Mutational analysis of a nanobody designed against a response regulatory domain-containing protein

Target, a response regulatory domain-containing protein (possibly one domain of it): MNGVARLEHARIVLIEDDLESRESLRMLLEEEGAEVVAVADAEEGAETVIRELPDAVICDIDLPMMDGFYLIQRLRDHEIRGNLTPSIAIALTGHDGDEYRLRSIGEGFQHFMTKPAHPDVLVTLIQQSLSSRQLS

Starting nanobody, numbered sequentially along the chain: QVQLVESGGGLVQSGDSLRLSCTASGRSISDDPAGWYRQAPGKRRELVADISSDGGTNYADSVKGRFTISRDNTKDTVYLQMNSLKPEDTAVYYCNALDRVSDPVYWGKGTQVTVSS

Predicted structure:
Amino acid sequence: MNGVARLEHARIVLIEDDLESRESLRMLLEEEGAEVVAVADAEEGAETVIRELPDAVICDIDLPMMDGFYLIQRLRDHEIRGNLTPSIAIALTGHDGDEYRLRSIGEGFQHFMTKPAHPDVLVTLIQQSLSSRQLS
Amino acid sequence: QVQLVESGGGLVQSGDSLRLSCTASGRSISDDPAGWYRQAPGKRRELVADISSDGGTNYADSVKGRFTISRDNTKDTVYLQMNSLKPEDTAVYYCNALDRVSDPVYWGKGTQVTVSS
């Protein structure tokens, strides 16, 4: 219960350009037992998710230069070409408008959250998404 | 809990029309953002059309002028009217609906549309 690693053995790539947010989320996820690779931009993020093939991707879509949609498009294309099991992908956004929510889903994210992400809600969403992946 | 069921798919000829329906049960999706997506074998899922909570619509370039998304909140149903169908429209069509920002996205099981030449 308390102190139990809810994300034990989960391999996660986190993409977030804001240093404080990135470190806070990384520490939260690692405290729950996840193995986290955290990066600051979408281009390095895309290369990292393709190389690591993580269980889950947590991606801020409001990244400078190339946004998180660039990353998810590359990931989903790679997964299709390789006939790979899709990673769970959760978008983080500062926008709560329908356009961003619908686009995030259409581009390949399974879920999204408005920033600031509530720690327990984020961890629970990841845990539940990973638990149901084999059944979807 | 929300269940979405797509219907209206089938085998048709090029140039035909079809109307897809996506009906919710369990909880109302009135005024929730919703969308239609499609996936052909070996391709990733792509947006076809979406409708926002205020009724604004958006379409993929490949379907503009041919497809229309609409909804009937009294029936908890979202529609996709597909006119002038082409073989490249062949795919499984899925609907979704968004309840709240942090809730899981709800997806239907899909309905097959096959357009022969």

All structures and binding outcomes described here were predicted by computation rather than measured.

1. The first mutant carried p.Pro33Tyr in the nanobody's CDR1, where proline had rested against target Asp98 and Leu102. It was disfavored by the calculation, and no reliable binding pose emerged. The site may have suited a compact, rigid residue better than an aromatic one.

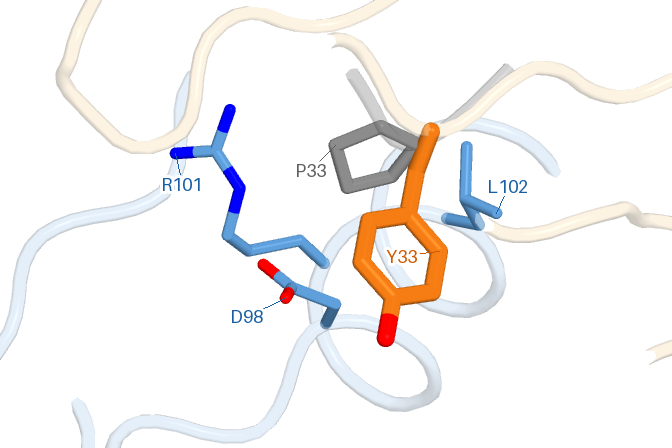
The p.Pro33Tyr site near target Asp98, Arg101 and Leu102, with the old side chain gray, the new one orange and target residues blue. Each close-up shows one of several predicted models, with close polar atoms joined by dashes; the text counts only contacts that most of the models share.

2. Next, p.Pro33Leu was combined with p.Asn96Leu and p.Ser102Phe in CDR3. Asn96 had grazed target Leu102 and Ile105, and Ser102 target Val121. The calculation disfavored the mutant and could not place it confidently. The effects of the three hydrophobic replacements could not be separated.

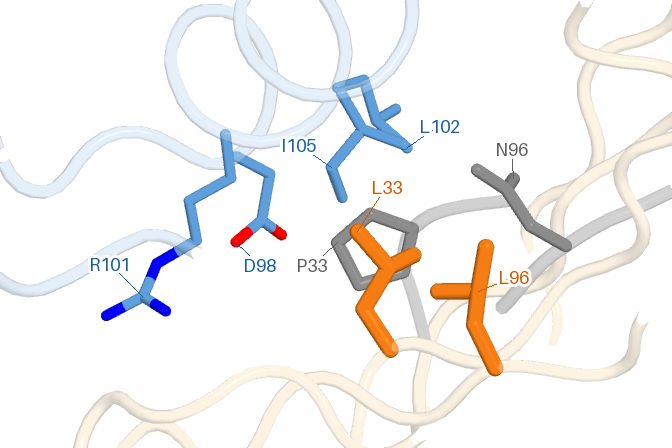
Mutations p.Pro33Leu and p.Asn96Leu with target Asp98, Arg101, Leu102 and Ile105.

3. Mutation p.Pro33Gly came with p.Ile51Phe in CDR2 and p.Val101Asn in CDR3, whose original residues had lightly touched target Leu102 and Arg101, respectively. This combination was disfavored and gave no dependable pose. Glycine may have loosened a loop that proline had restrained, although its companions could also have contributed.

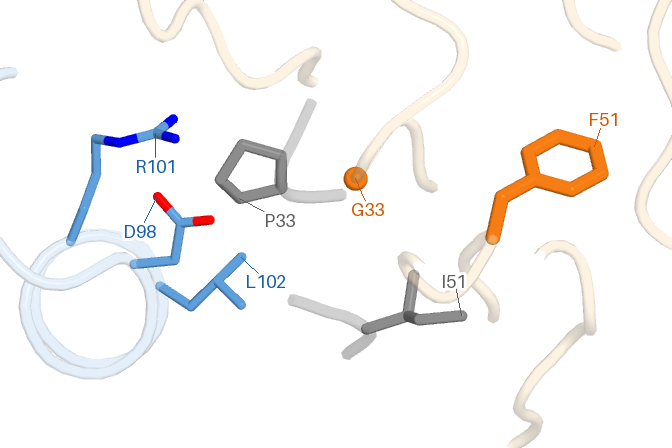
Mutations p.Pro33Gly and p.Ile51Phe with target Asp98, Arg101 and Leu102.

4. The single mutation p.Leu98Gln replaced a CDR3 leucine nestled among target Arg101, Leu102, Ile105 and Phe112. The calculation disfavored it, leaving the binding mode uncertain. A polar amide was probably a poor match for this largely nonpolar patch.

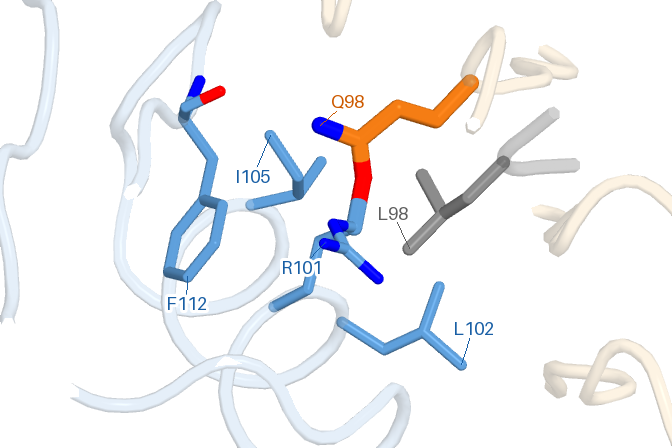
Mutation p.Leu98Gln with target Arg101, Leu102, Ile105 and Phe112.

5. This mutant joined p.Ile51Trp, p.Asn96Trp and p.Arg100Gln. The old residues had made only glancing contacts: Ile51 with target Leu102, Asn96 with Leu102 and Ile105, and Arg100 with Arg101 and Phe112. It was disfavored, and no convincing complex formed. Two tryptophans may have been too bulky, but neither was tested alone.

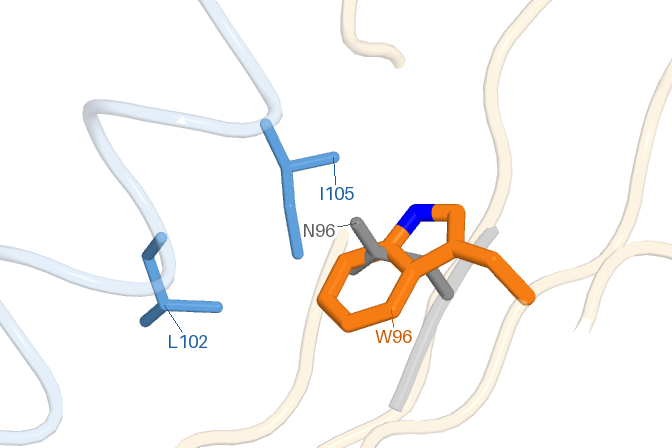
Mutation p.Asn96Trp with target Leu102 and Ile105.

6. In CDR1, p.Gly35Asp altered a residue with no consistent target contact. The calculation disfavored the change and found no reliable pose. Contacts did not explain this; possibly there was no room for a charged side chain.

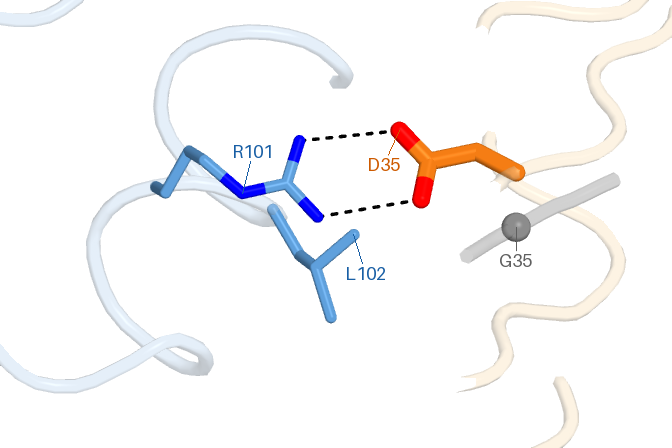
Mutation p.Gly35Asp with target Arg101 and Leu102.

7. Mutations p.Ser53Ala, p.Val101Tyr and p.Pro104Leu were made together. Ser53 in CDR2 had hydrogen-bonded to target Asp98 through both backbone and side chain, while Val101 and Pro104 had brushed target Arg101 and His111, respectively. The mutant was disfavored. Without a trustworthy pose, the cause could not be assigned.

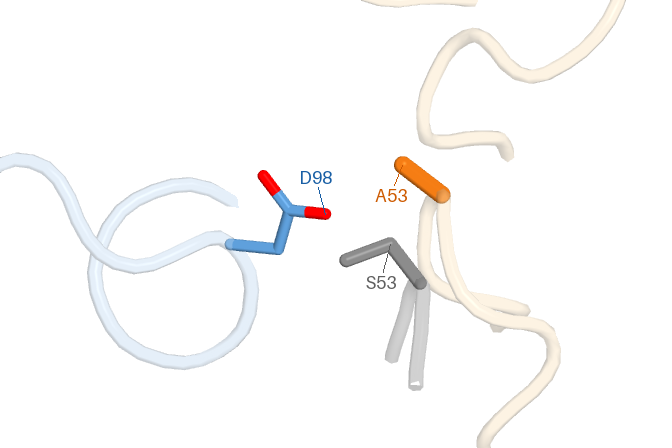
Mutation p.Ser53Ala with target Asp98.

8. The next set was p.Gly35Asn, p.Ser53Lys and p.Arg100Tyr. Gly35 had lacked a steady partner, Ser53 had bonded to target Asp98, and Arg100 had skimmed target Arg101 and Phe112. The calculation disfavored the set and left its placement unresolved. Crowding at nanobody position 35 was one possible cause, as in mutant 6.

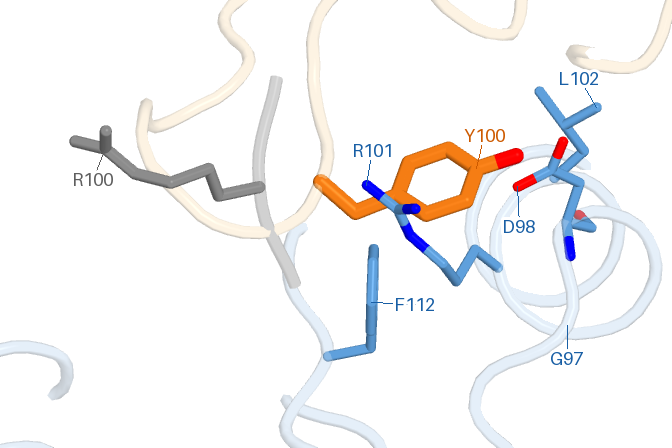
Mutation p.Arg100Tyr, overlaid on the parent's pose, with target Asp98, Arg101, Leu102 and Phe112.

9. Mutation p.Ala34Ser added a hydroxyl to a CDR1 residue in marginal contact with target Leu102. It was favored by the calculation, and this mutant became the parent sequence. Serine touched Leu102 just as lightly, so that contact did not explain the gain; an effect on loop conformation was possible.

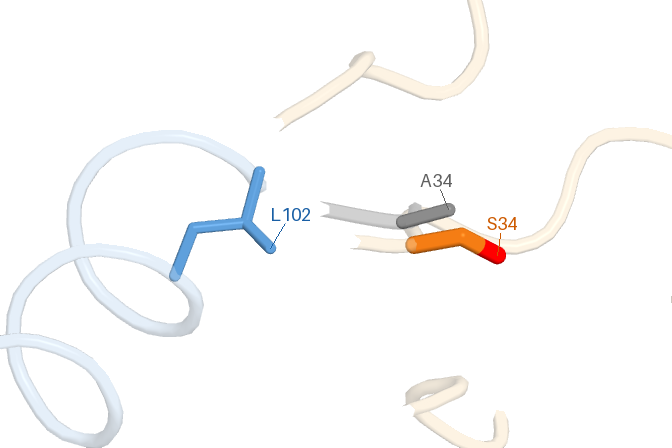
Mutation p.Ala34Ser with target Leu102.

10. The new parent received p.Ser53Ala, p.Val101Tyr and p.Pro104Gln. Ser53 had hydrogen-bonded to target Asp98, whereas the other two had no steady contacts in this parent. The calculation strongly favored the mutant, which became the parent sequence. Ala53 merely grazed target Glu99, and Tyr101 and Gln104 found no lasting partners. In a shifted pose, framework Arg44 left target Ile80, settled against Gln73 and Asp77, and formed a salt bridge with Glu107, while nanobody Pro33 and Tyr37 lost packing against target Leu102 and Ile105, respectively. The new seating may have outweighed the lost bonds, but no single mutation could be credited. Mutant 7 differed only at positions 34 and 104, so one or both evidently mattered.

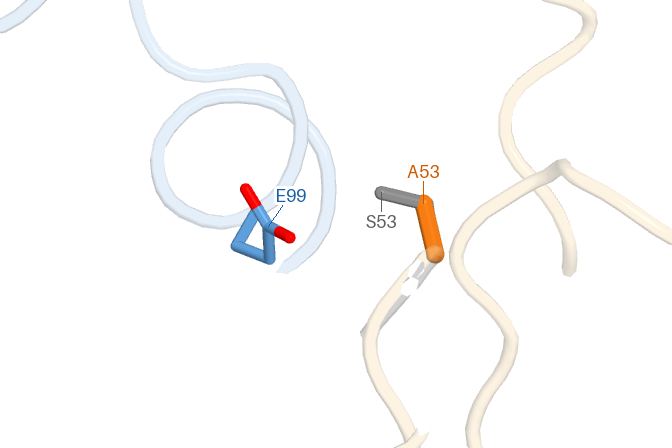
Mutation p.Ser53Ala with target Glu99, the old binder overlaid on the new pose.

11. Mutations p.Pro33Tyr, p.Leu98Ile and p.Arg100His followed. Pro33 had rested on target Asp98, which Arg100 had grazed, and Leu98 had lain against target Asp98, Arg101 and Leu102. The mutant was strongly disfavored. In an altered pose, Tyr33 met target Leu102, Ile98 met Phe112, and His100 hydrogen-bonded to Asp98. These gains apparently did not repay the loss of leucine's contacts and of Arg44's packing against target Arg76 and Asp77.

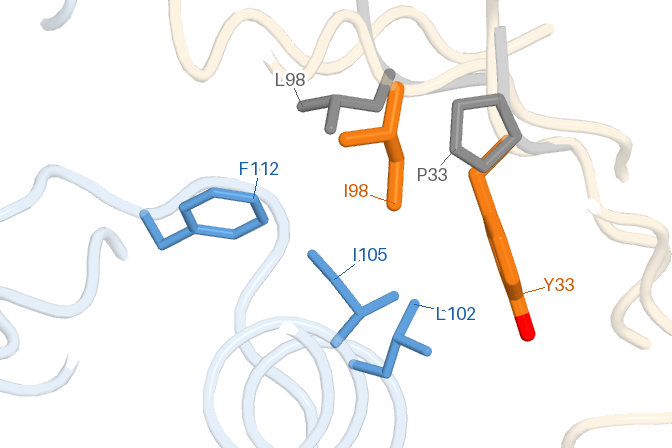
Mutations p.Leu98Ile and p.Pro33Tyr with target Leu102, Ile105 and Phe112, the old binder overlaid on the new pose.

12. This mutant carried p.Ser34Val, p.Asn58Gln and p.Val105Tyr. Ser34 and Asn58 had brushed target Leu102 and Arg103, respectively, and Val105 in CDR3 had sat against target Leu102 and Ile105. The calculation strongly disfavored it and yielded no credible pose. Tyrosine may have overfilled the valine's space, though removing the previously favored Ser34 could also have mattered.

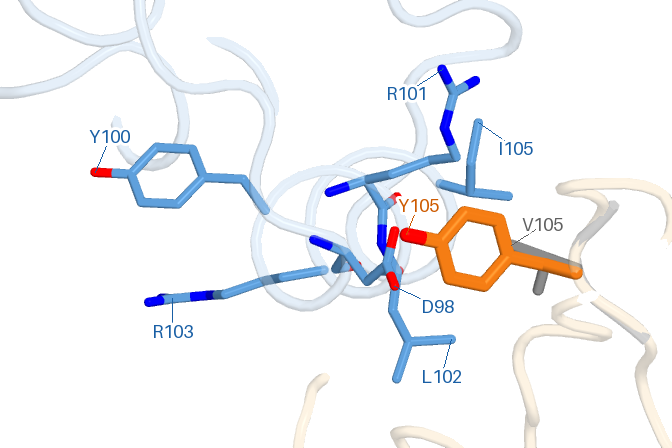
Mutation p.Val105Tyr, overlaid on the parent's pose, with target residues including Arg101, Leu102 and Ile105.

13. Mutation p.Asp103Met replaced a CDR3 aspartate that lay against target Arg101 and close to the like-charged target Asp98. It was strongly disfavored, and the nanobody could not be placed reliably. Any relief of repulsion was apparently outweighed, perhaps because the aspartate complemented the positive arginine or helped shape the loop.

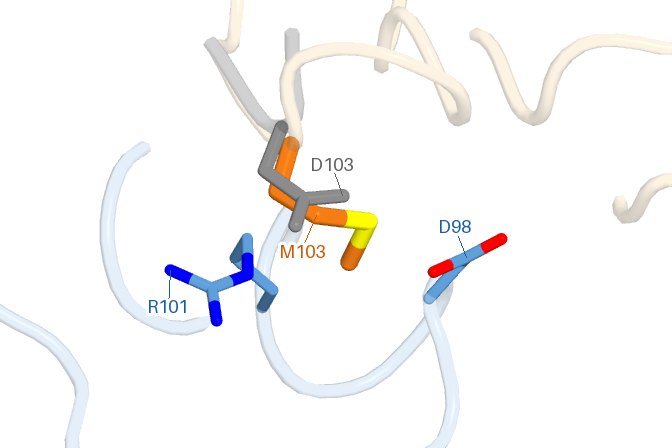
Mutation p.Asp103Met, overlaid on the parent's pose, with target Asp98 and Arg101.

14. Here p.Ser34Met and p.Asp103Ser accompanied the reversion p.Ala53Ser. Ser34 had grazed target Leu102, Ala53 had grazed Glu99, and Asp103 had leaned on Arg101. The calculation disfavored the mutant by a wide margin. Ser53 regained its bonds to target Asp98, Met34 still grazed Leu102, and Ser103 only skimmed His111, Phe112 and Met113. The pose moved, breaking Arg44's salt bridge to target Glu107, and the restored bonds seemingly could not compensate.

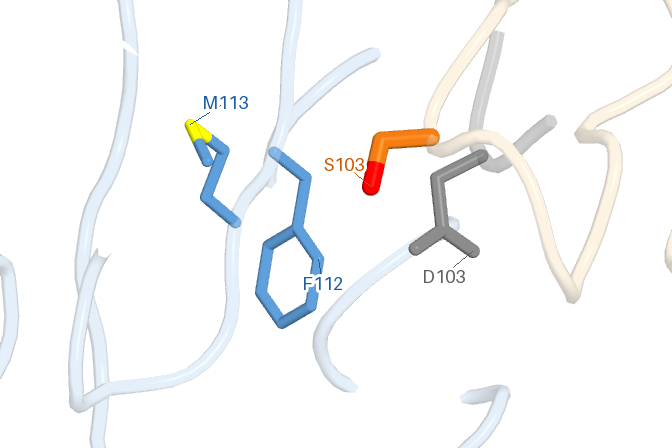
Mutation p.Asp103Ser with target Phe112 and Met113, the old binder overlaid on the new pose.

15. Mutations p.Pro33Gln, p.Asn96Phe and p.Ala97Tyr were combined. Pro33 had contacted target Asp98, while Asn96 and, faintly, Ala97 had contacted target Leu102. The result was strongly disfavored. Phe96 covered target Leu102 and Ile105, but Gln33 made only glancing contacts and Tyr97 no steady ones. Added bulk may have driven the accompanying shift, which cost Arg44 its bridge to target Glu107 and framework Arg45 its hydrogen bond to the target Gly106 backbone.

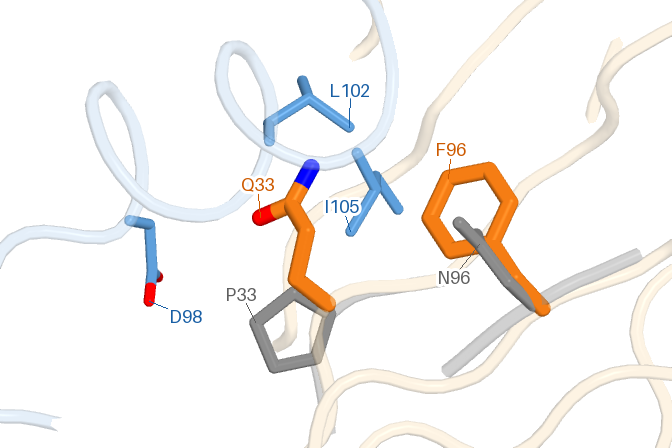
Mutations p.Pro33Gln and p.Asn96Phe with target Asp98, Leu102 and Ile105, the old binder overlaid on the new pose.

16. CDR3 received p.Ala97Val, p.Leu98Tyr and p.Arg100Asn. Leu98 had spanned target Asp98, Arg101 and Leu102, with Ala97 lightly touching Leu102 and Arg100 lightly touching Asp98. The calculation strongly disfavored this mutant. Tyr98 retained only target Arg101, Val97 had no steady partner, and Asn100 grazed Asp98 and Arg101. Nanobody Asp103 also lost its contact with Arg101, perhaps displaced by the larger ring.

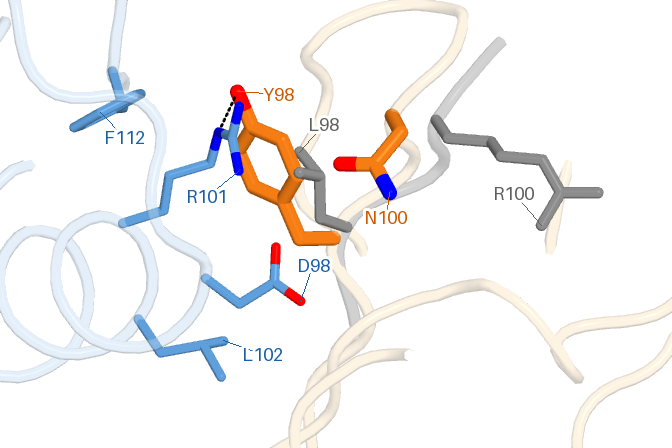
Mutations p.Leu98Tyr and p.Arg100Asn with target Asp98, Arg101, Leu102 and Phe112, the old binder overlaid on the new pose.

17. On its own, p.Leu98Val shortened the side chain lying across target Asp98, Arg101 and Leu102. It was heavily disfavored. Valine scarcely reached Arg101 and Leu102, and nanobody Asn96 lost its packing against Leu102, although nanobody Asp50 gained some. Hydrophobicity alone seemed insufficient without leucine's length and shape.

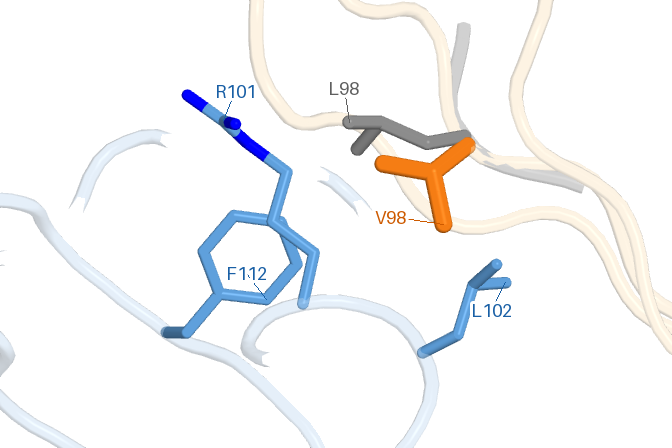
Mutation p.Leu98Val with target Arg101, Leu102 and Phe112, the old binder overlaid on the new pose.

18. Mutation p.Asn96Met replaced the asparagine resting on target Leu102. The calculation disfavored it. Methionine lay against target Ile105 instead, and in the shifted pose Arg44 exchanged its salt bridge with target Glu107 for a hydrogen bond to that residue's backbone. The longer side chain may have drawn the nanobody out of its preferred seating.

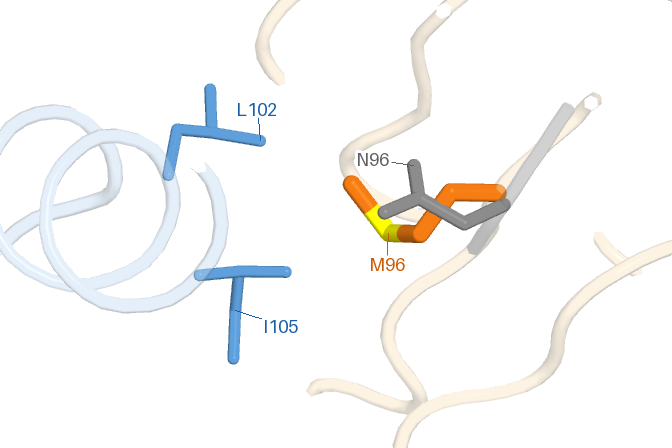
Mutation p.Asn96Met with target Leu102 and Ile105, the old binder overlaid on the new pose.

The best design was mutant 10, carrying p.Ala34Ser, p.Ser53Ala, p.Val101Tyr and p.Pro104Gln. It was strongly favored over the starting nanobody, and its interface was predicted with moderate confidence.

Final sequence: QVQLVESGGGLVQSGDSLRLSCTASGRSISDDPSGWYRQAPGKRRELVADISADGGTNYADSVKGRFTISRDNTKDTVYLQMNSLKPEDTAVYYCNALDRYSDQVYWGKGTQVTVSS

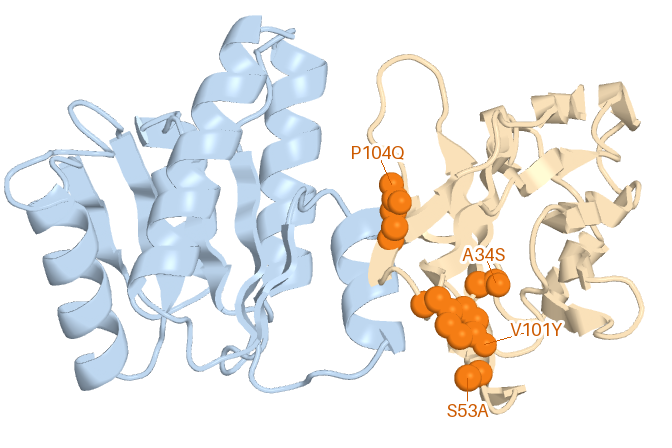
The final complex, with the target pale blue, the nanobody pale orange and the side chains that differ from the start as orange spheres.

Against this helical surface, the predictions favored a binder that used both framework and CDR3. Positively charged Arg44 paired with target Asp77 and Glu107, Arg45 hydrogen-bonded to the backbone of target Ile105 and Gly106, and aromatic Tyr37 and Trp107 covered Gly106. These framework residues were never mutated, so their importance was inferred from the modelled contacts.

In the nanobody's loops, the predictions favored leucine at 98 across target Asp98, Arg101 and Leu102, aspartate at 103 beside target Arg101, a compact asparagine at 96, proline at 33, serine at 34 and glycine at 35. Support for a small hydrophobic Val105 against target Leu102 and Ile105, and for Ala53, Tyr101 and Gln104, came only from combined mutations. The predictions argued against reshaping Leu98, replacing Pro33 or Asp103, putting larger hydrophobic residues at 96, and gaining local contacts at the expense of the seating around Arg44.